# Tuning an antibody against a bacterial cupin, swap by swap

The starting design was an antibody Fv, made of heavy-chain (HC) and light-chain (LC) variable domains, set against a bacterial cupin domain-containing protein.

Target: MYKLINTQNTDPNSIKNALINEGYDDIYTWQDSPGTFYDWHTHPNYEIRWVYQGEVIIGIKDNNQQVMELNLKPGDRLEIPPNTLHYAKTKTGVKYICASK

Starting design: VH: QVQLVESGGGVVRPGRSLRLSCAASGFTFSRPGMNWVRQAPGKGLEWVAYINNRGDQIYYRDSVKGRFTISRDDSKNTLYLQMNSLRTEDTAVYYCARVLRLIGEDGIIFRLLIVWGLGTTVTVSS VL: DIVMTQSPLSLSVTPGEPASISCRSSQSLVASNGISSLDWYLQKPGHSPQLLIYLVSNRLSGVPDRFSGSGSGTEYTLKISRVEAEDVGVYYCMQNLQGTYTFGQGTKLEIK

Structure prediction before any mutation:
Amino acid sequence: MYKLINTQNTDPNSIKNALINEGYDDIYTWQDSPGTFYDWHTHPNYEIRWVYQGEVIIGIKDNNQQVMELNLKPGDRLEIPPNTLHYAKTKTGVKYICASK
Amino acid sequence: QVQLVESGGGVVRPGRSLRLSCAASGFTFSRPGMNWVRQAPGKGLEWVAYINNRGDQIYYRDSVKGRFTISRDDSKNTLYLQMNSLRTEDTAVYYCARVLRLIGEDGIIFRLLIVWGLGTTVTVSS
Amino acid sequence: DIVMTQSPLSLSVTPGEPASISCRSSQSLVASNGISSLDWYLQKPGHSPQLLIYLVSNRLSGVPDRFSGSGSGTEYTLKISRVEAEDVGVYYCMQNLQGTYTFGQGTKLEIK
């Protein structure tokens, strides 16, 4: 089940520091240009996407196969379990701190 | 839950070999890079070897190059250190440690050692 | 290889008093992006090492704010503003600038 948290934390260094002890293998910065679209896909990894600048819309399926569209703004942290179908699109561009395990 | 357990330590004479194992549980072993770090009795920490997740980037401290081999078997969730031509100076507690990578937009990688095992003791003496 | 030299090698501190540990490297630890690759570890008696501060000054979650790190180039310092009994152990600086790691010799912190 995905989890969305409004943390109000928009500082990339503070975000990295919060993630350090959570057991991830990688913590990285990611940026998408305005107009970027990733169609429905999955990842084998558990992933964090924590927006610190811009916005992104994430379409995601829950455990009941219901599709939710989530508008992530700066401070929003999305937890995506392994093999969860999702898509992503951004009109404005977006910057995240990401983590994976 | 996340756990690293070393084994294979023992007492051996100089010139002999030992193989250390580090059994991993509670995480996907194939994802992180791994290290061996040692500590001689009453002494400080000394890095020994590193292997990345794919097994295609391997580094050693100079004093063990040509004698020690780090490897991993992802199907067994196990990191190894093959130690050949052992010397009395190799006497230490050996820890395995799991890497967390911090990766910047510039592609520069910093490797942090967050998760450590409990250690296994190697004694090399005549 | 980059040599890491710590000073002092031993400290005995009255509870509530400050402590300062220096770490010097044989060459600059500043990466091409301007960030110094210098971390601090604590090994408490009978335990494995634990990371305290990464990249000079960043405290891990759960590390008290009485710990602070500073420095650049070849000179780095760990300070404890008010030492407590739980702070006893051996402190190590470590560089990870290249594909290798190098620890300092360690600084043993004890309570008077």

All binding effects and structures described here came from a predictive model, not from lab experiments. Antibody residues are marked HC or LC and numbered sequentially along each chain; residues with no chain label are the target's.

The third HC loop lay along a target strand, with HC R101 and HC I103 making backbone hydrogen bonds across D25, I27 and T29. HC R31 reached the acidic D25 and D26, while the LC met a helix at N17, I20 and N21.

## Trial 1: HC R31W

The first swap put tryptophan in place of HC R31, which formed salt bridges with D25 and D26, hydrogen-bonded to N45 and S100, and touched K101. Predicted engagement of the target waned.

The tryptophan rested against D25, N45 and K101 without those polar bonds. Its large double ring may have been a poor fit for such polar surroundings. The starting design remained the current lead.

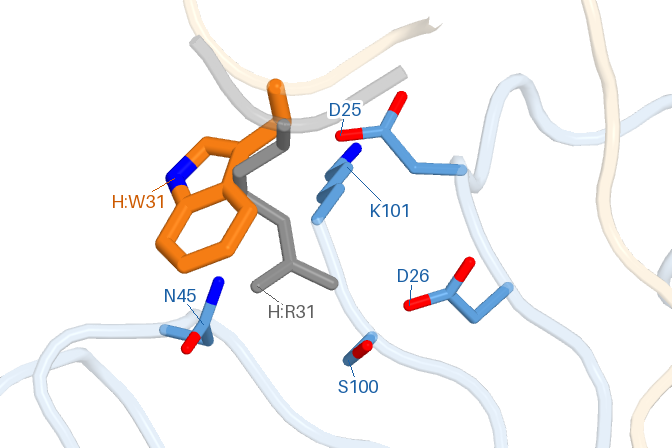
HC R31W, with the old side chain in gray, the new one in orange, and target residues D25, D26, N45, S100 and K101 in blue. The close-ups each come from a single predicted structure, whose polar contacts are dashed; the text counts only contacts that most of the models share.

## Trial 2: HC L100N

HC L100, in the third loop, nestled between the helix's I20 and the strand's D25, D26 and I27. For this binder, asparagine there severely hindered predicted binding.

The model could not place the variant with confidence. Asparagine is close to leucine in size but polar, so it probably made a poor partner for the greasy I20 and I27.

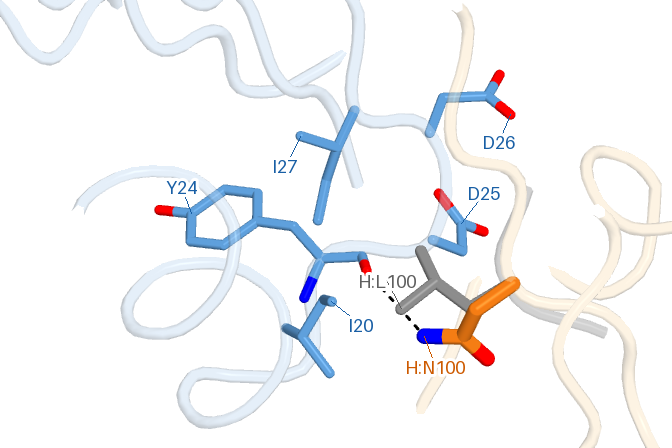
HC L100N beside I20, Y24, D25, D26 and I27.

## Trial 3: LC R59N

LC R59, in the second LC loop, hydrogen-bonded to N17 through its backbone. When the asparagine variant was assessed, the computed verdict was inconsequential, and the swap was not kept.

The bond to N17 survived. Since the backbone supplied it, the choice of side chain likely mattered little.

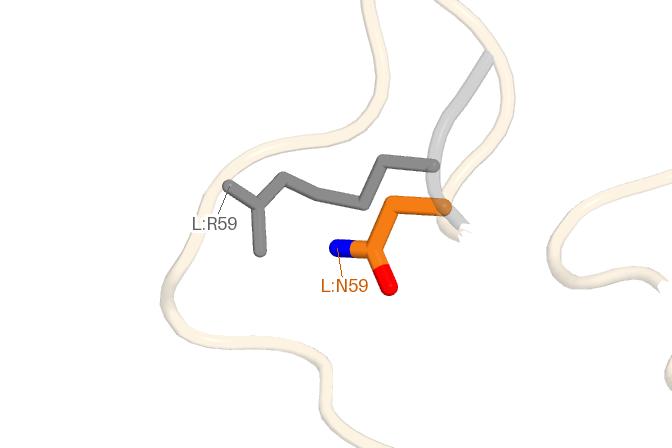
LC R59N, with no target residue near enough to draw.

## Trial 4: HC L100D

Aspartate replaced HC L100, the leucine lying against I20 and the stretch from D25 to I27. Modelled engagement of the target fell steeply.

No trustworthy arrangement of the complex emerged. A negative charge would plausibly be costly to bury against isoleucines, and the nearby D25 and D26 could have repelled it.

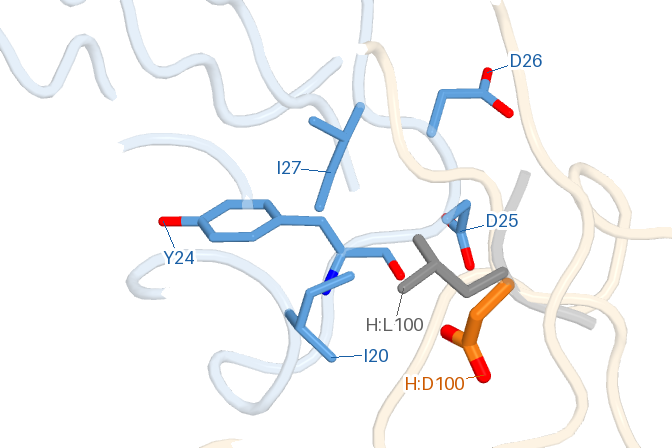
HC L100D, laid onto the earlier design's pose, with I20, Y24, D25, D26 and I27.

## Trial 5: HC I103L

HC I103 touched D26 and Y28 while its backbone paired with I27 and T29. Swapping it for its isomer, leucine, greatly hindered predicted binding.

The variant's position was too uncertain to read contacts from. Isoleucine branches at its beta carbon, right beside the backbone, which favors an extended strand. Leucine branches farther out and may have supported the pairing less well.

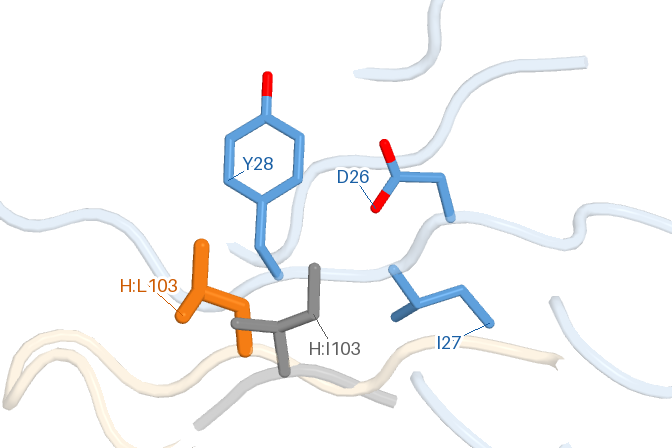
HC I103L next to D26, I27 and Y28.

## Trial 6: HC G55V

HC G55, in the second HC loop, had no lasting contact with the target. The computed verdict on valine there was neutral, so glycine stayed.

Valine found no steady partner either. Elsewhere, HC I114 met I20 and HC R31 lost its bond to the S100 backbone. The position itself seemed to lie outside the interface.

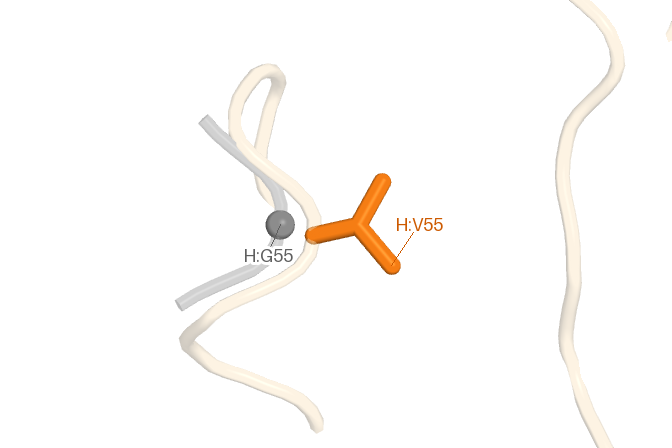
HC G55V, with no target residue within drawing range.

## Trial 7: HC I103F

Phenylalanine took the place of HC I103, which leaned on D26 and Y28 along the paired strand. Predicted engagement of the target weakened.

The ring still touched D26 and Y28, and the backbone bond to I27 held, but the bond to T29 disappeared. HC L100 also lost touch with D25 and D26. A bulky side chain without beta branching may have loosened the pairing, though the contacts did not explain why leucine had fared worse still.

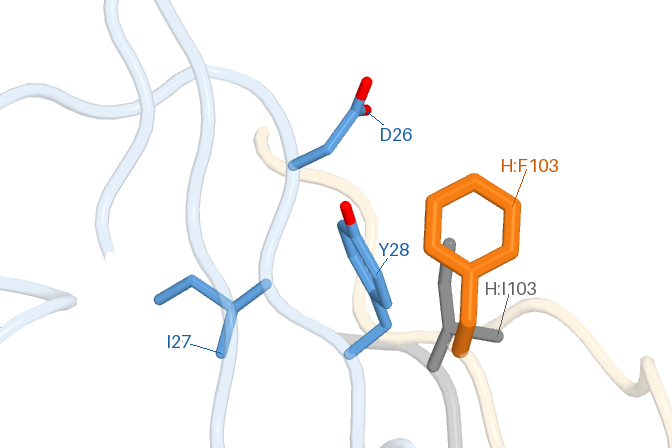
HC I103F alongside D26, I27 and Y28.

## Trial 8: HC P32F

HC P32, in the first HC loop, sat against D25. For this binder, phenylalanine there was predicted to hinder binding badly.

The model found no reliable placement. Proline is compact and restrains the backbone, so the swap may have both relaxed the loop and crowded the target.

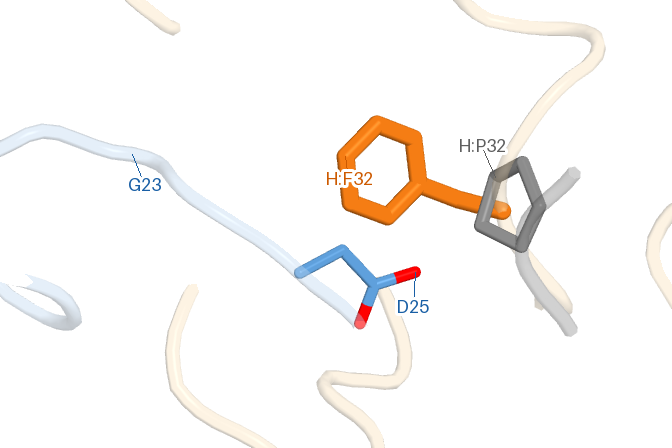
HC P32F near G23 and D25.

## Trial 9: LC L60F

LC L60 lay on the target helix at I20 and N21. With phenylalanine in its place, the computed verdict was detrimental.

The ring kept I20 but lost N21, which LC S61 now rested against, and HC L100 parted from D26. The larger, flatter side chain perhaps fitted the helix less comfortably than leucine.

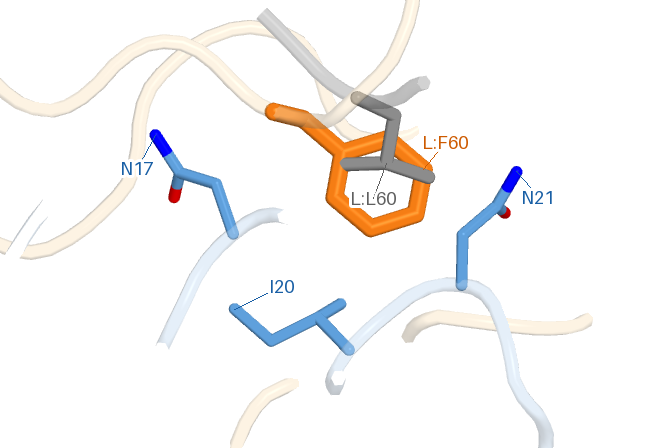
LC L60F with N17, I20 and N21.

## Trial 10: HC R31Q

Glutamine replaced HC R31, whose long side chain reached D25, D26, N45, S100 and K101. Modelled engagement of the target declined.

Glutamine touched D25 and hydrogen-bonded to N45, but gave up the rest. It probably filled too little of the site, and a new salt bridge from HC R98 to D25 apparently did not compensate.

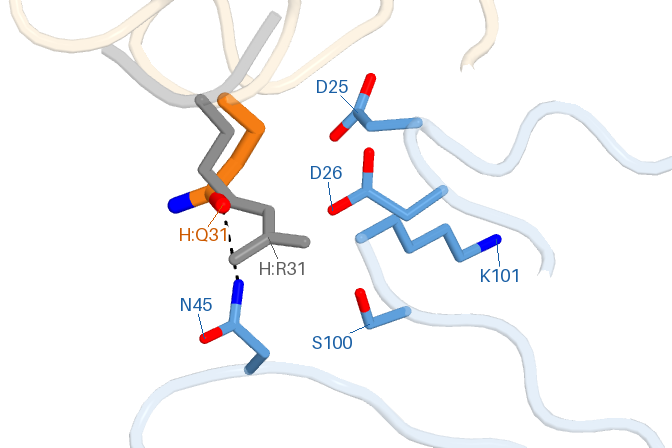
HC R31Q among D25, D26, N45, S100 and K101.

## Trial 11: HC R31H

Histidine was next to replace HC R31, the salt-bridge partner of D25 and D26. The swap helped predicted binding, and this variant became the current lead.

Histidine settled against D25, N45, S100 and K101 with no salt bridge. LC S61 came to rest on N21, while HC L100 and HC I103 left D26. Unlike tryptophan and glutamine, the compact polar ring kept contact with S100, suggesting that fit mattered more here than charge.

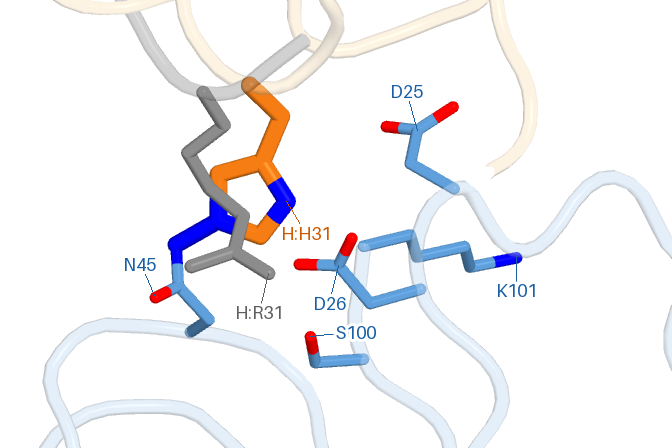
HC R31H among D25, D26, N45, S100 and K101.

## Trial 12: LC S61H

In the current lead, LC S61 touched N21 from the second LC loop. The model's verdict on histidine there was inconsequential, and serine was retained.

Histidine made the same contact. This spot likely had room for a larger side chain but offered it nothing extra.

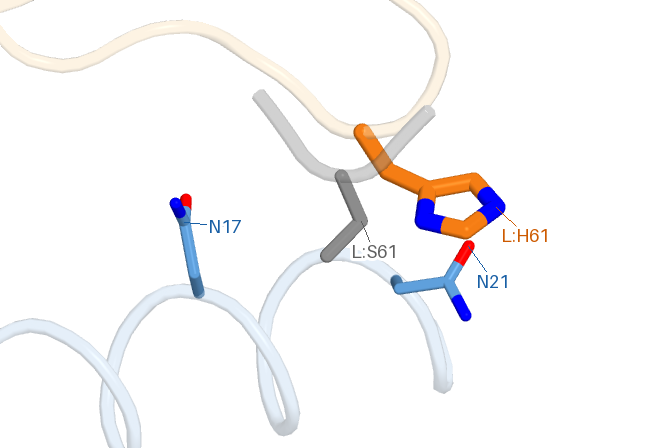
LC S61H beside N17 and N21.

## Trial 13: HC L102E

Glutamate replaced HC L102, which pressed against I27 in the middle of the paired strand. Predicted engagement of the target dropped sharply.

The complex could not be modelled with confidence. Trading a hydrophobic side chain for a charged one probably left I27 without a suitable partner.

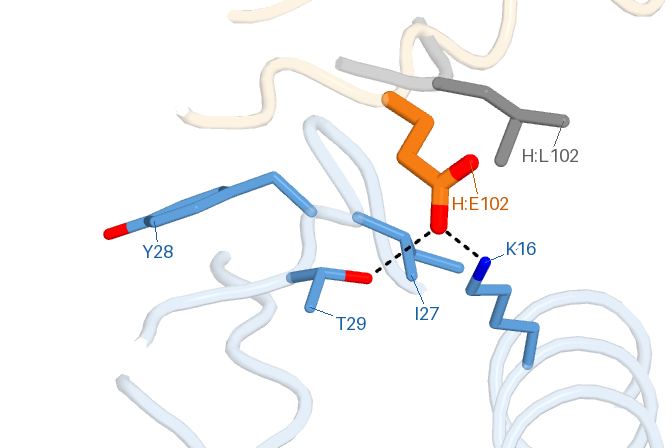
HC L102E with K16, I27, Y28 and T29.

## Trial 14: HC I103V

HC I103 now touched Y28 and still paired with the backbones of I27 and T29. For this binder, trimming it to valine helped predicted binding. The swap joined HC R31H in the current lead.

Valine kept the same contacts, so they alone did not explain the gain. It shares the beta branching that leucine and phenylalanine lack, and may have preserved the strand shape while fitting more easily beside Y28.

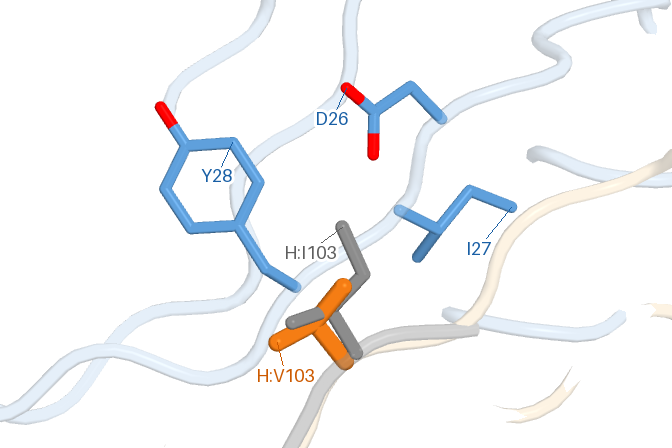
HC I103V next to D26, I27 and Y28.

## Trial 15: LC Y54T

LC Y54, a framework residue, hydrogen-bonded to N17 and lay against N17 and I20. The computed verdict on threonine there was strongly detrimental.

Threonine made no stable contact with the target, although HC E105 gained a hydrogen bond to Y52. Like tyrosine it carries a hydroxyl, but it presumably lacked the reach and broad ring needed to cover the helix.

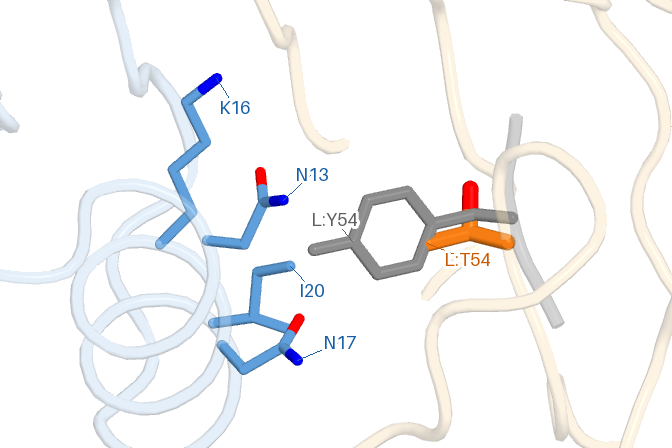
LC Y54T with N13, K16, N17 and I20.

## Trial 16: HC R98Y

Tyrosine replaced HC R98, which sat at the base of the third loop and only grazed G23 and D25. Modelled engagement of the target waned drastically.

Tyrosine brushed the same residues, leaving the drop unexplained by contacts. Arginine may have supported the loop's shape or offered a favorable charge near D25, with which it had formed a salt bridge in several other variants.

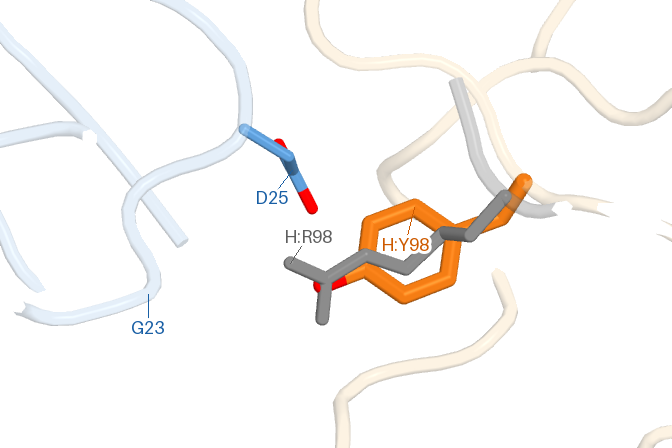
HC R98Y near G23 and D25.

## Trial 17: HC H31P

In the current lead, HC H31 hydrogen-bonded to D25 and S100 and also touched N45 and K101. Proline there was predicted to hinder binding severely.

Proline merely skimmed D25, and a new salt bridge from HC R98 to D25 did not rescue the variant. Short and unable to donate a hydrogen bond, proline likely left this polar site unfilled.

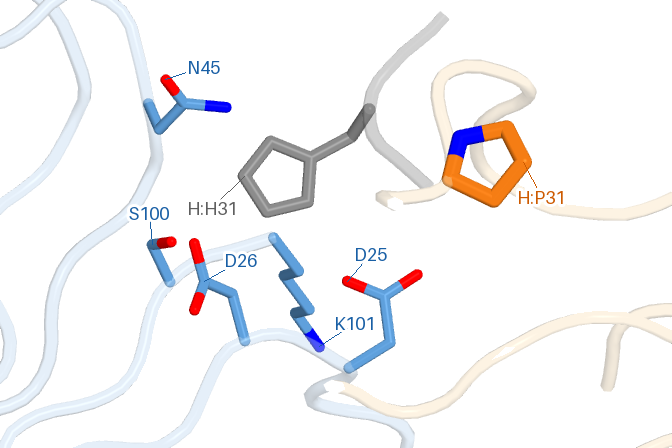
HC H31P among D25, D26, N45, S100 and K101.

## Trial 18: HC L102T

Threonine replaced HC L102, the leucine resting on I27. The model's verdict was heavily detrimental, and the current lead stood.

No dependable binding geometry was found. Threonine is beta-branched and suits strands, but it is shorter and more polar than leucine. Together with the glutamate result, this suggested that the position needed a substantial hydrophobic side chain.

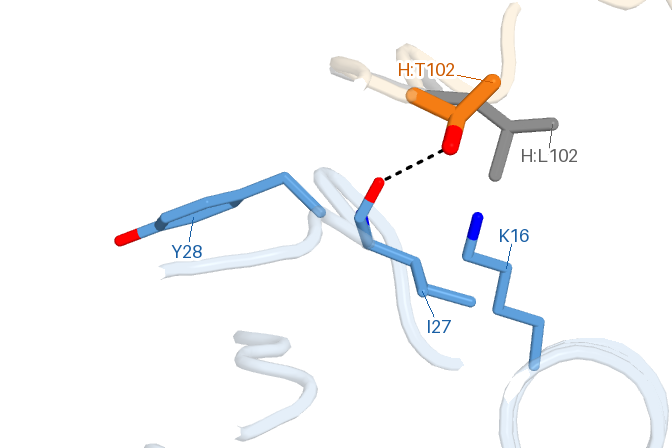
HC L102T with K16, I27 and Y28.

## The final design

The best design overall carried HC R31H and HC I103V. It was predicted to bind better than the start, with moderate confidence in the modelled interface.

Final design: VH: QVQLVESGGGVVRPGRSLRLSCAASGFTFSHPGMNWVRQAPGKGLEWVAYINNRGDQIYYRDSVKGRFTISRDDSKNTLYLQMNSLRTEDTAVYYCARVLRLVGEDGIIFRLLIVWGLGTTVTVSS VL: DIVMTQSPLSLSVTPGEPASISCRSSQSLVASNGISSLDWYLQKPGHSPQLLIYLVSNRLSGVPDRFSGSGSGTEYTLKISRVEAEDVGVYYCMQNLQGTYTFGQGTKLEIK

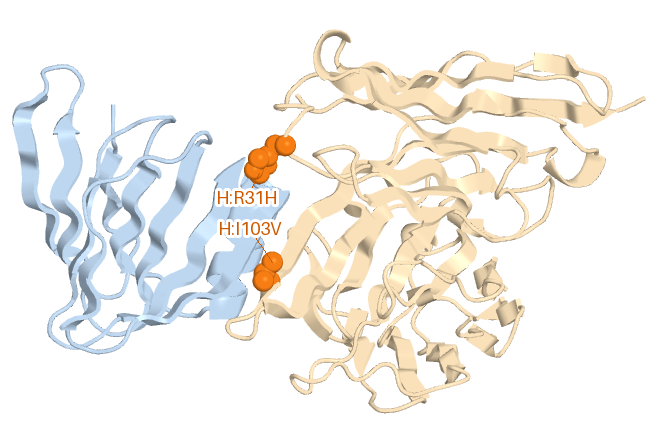
The whole final complex, with the target in pale blue, the binder in pale orange, and the side chains from HC R31H and HC I103V as orange spheres.

## What this target wants from a binder

The predictions favored a loop that paired backbone to backbone with the strand from D25 to T29, with HC R101 also forming a salt bridge to D26. They favored leucines at HC 100 and HC 102 to cover I20 and I27, and a small beta-branched residue at HC 103, where valine did best. The polar site around D25, N45, S100 and K101 preferred histidine at HC 31, followed by arginine. On the helix, they favored the long aromatic reach of LC Y54 and leucine over phenylalanine at LC 60. HC 55, LC 59 and LC 61 each tolerated the one swap tried.

The predictions argued against polar or acidic residues at HC 100 and HC 102, leucine or phenylalanine at HC 103, and side chains at HC 31 that seemed too bulky for the site or covered too little of it. They also favored keeping HC P32 and HC R98, where aromatic replacements were very costly despite the modest contacts of the original residues.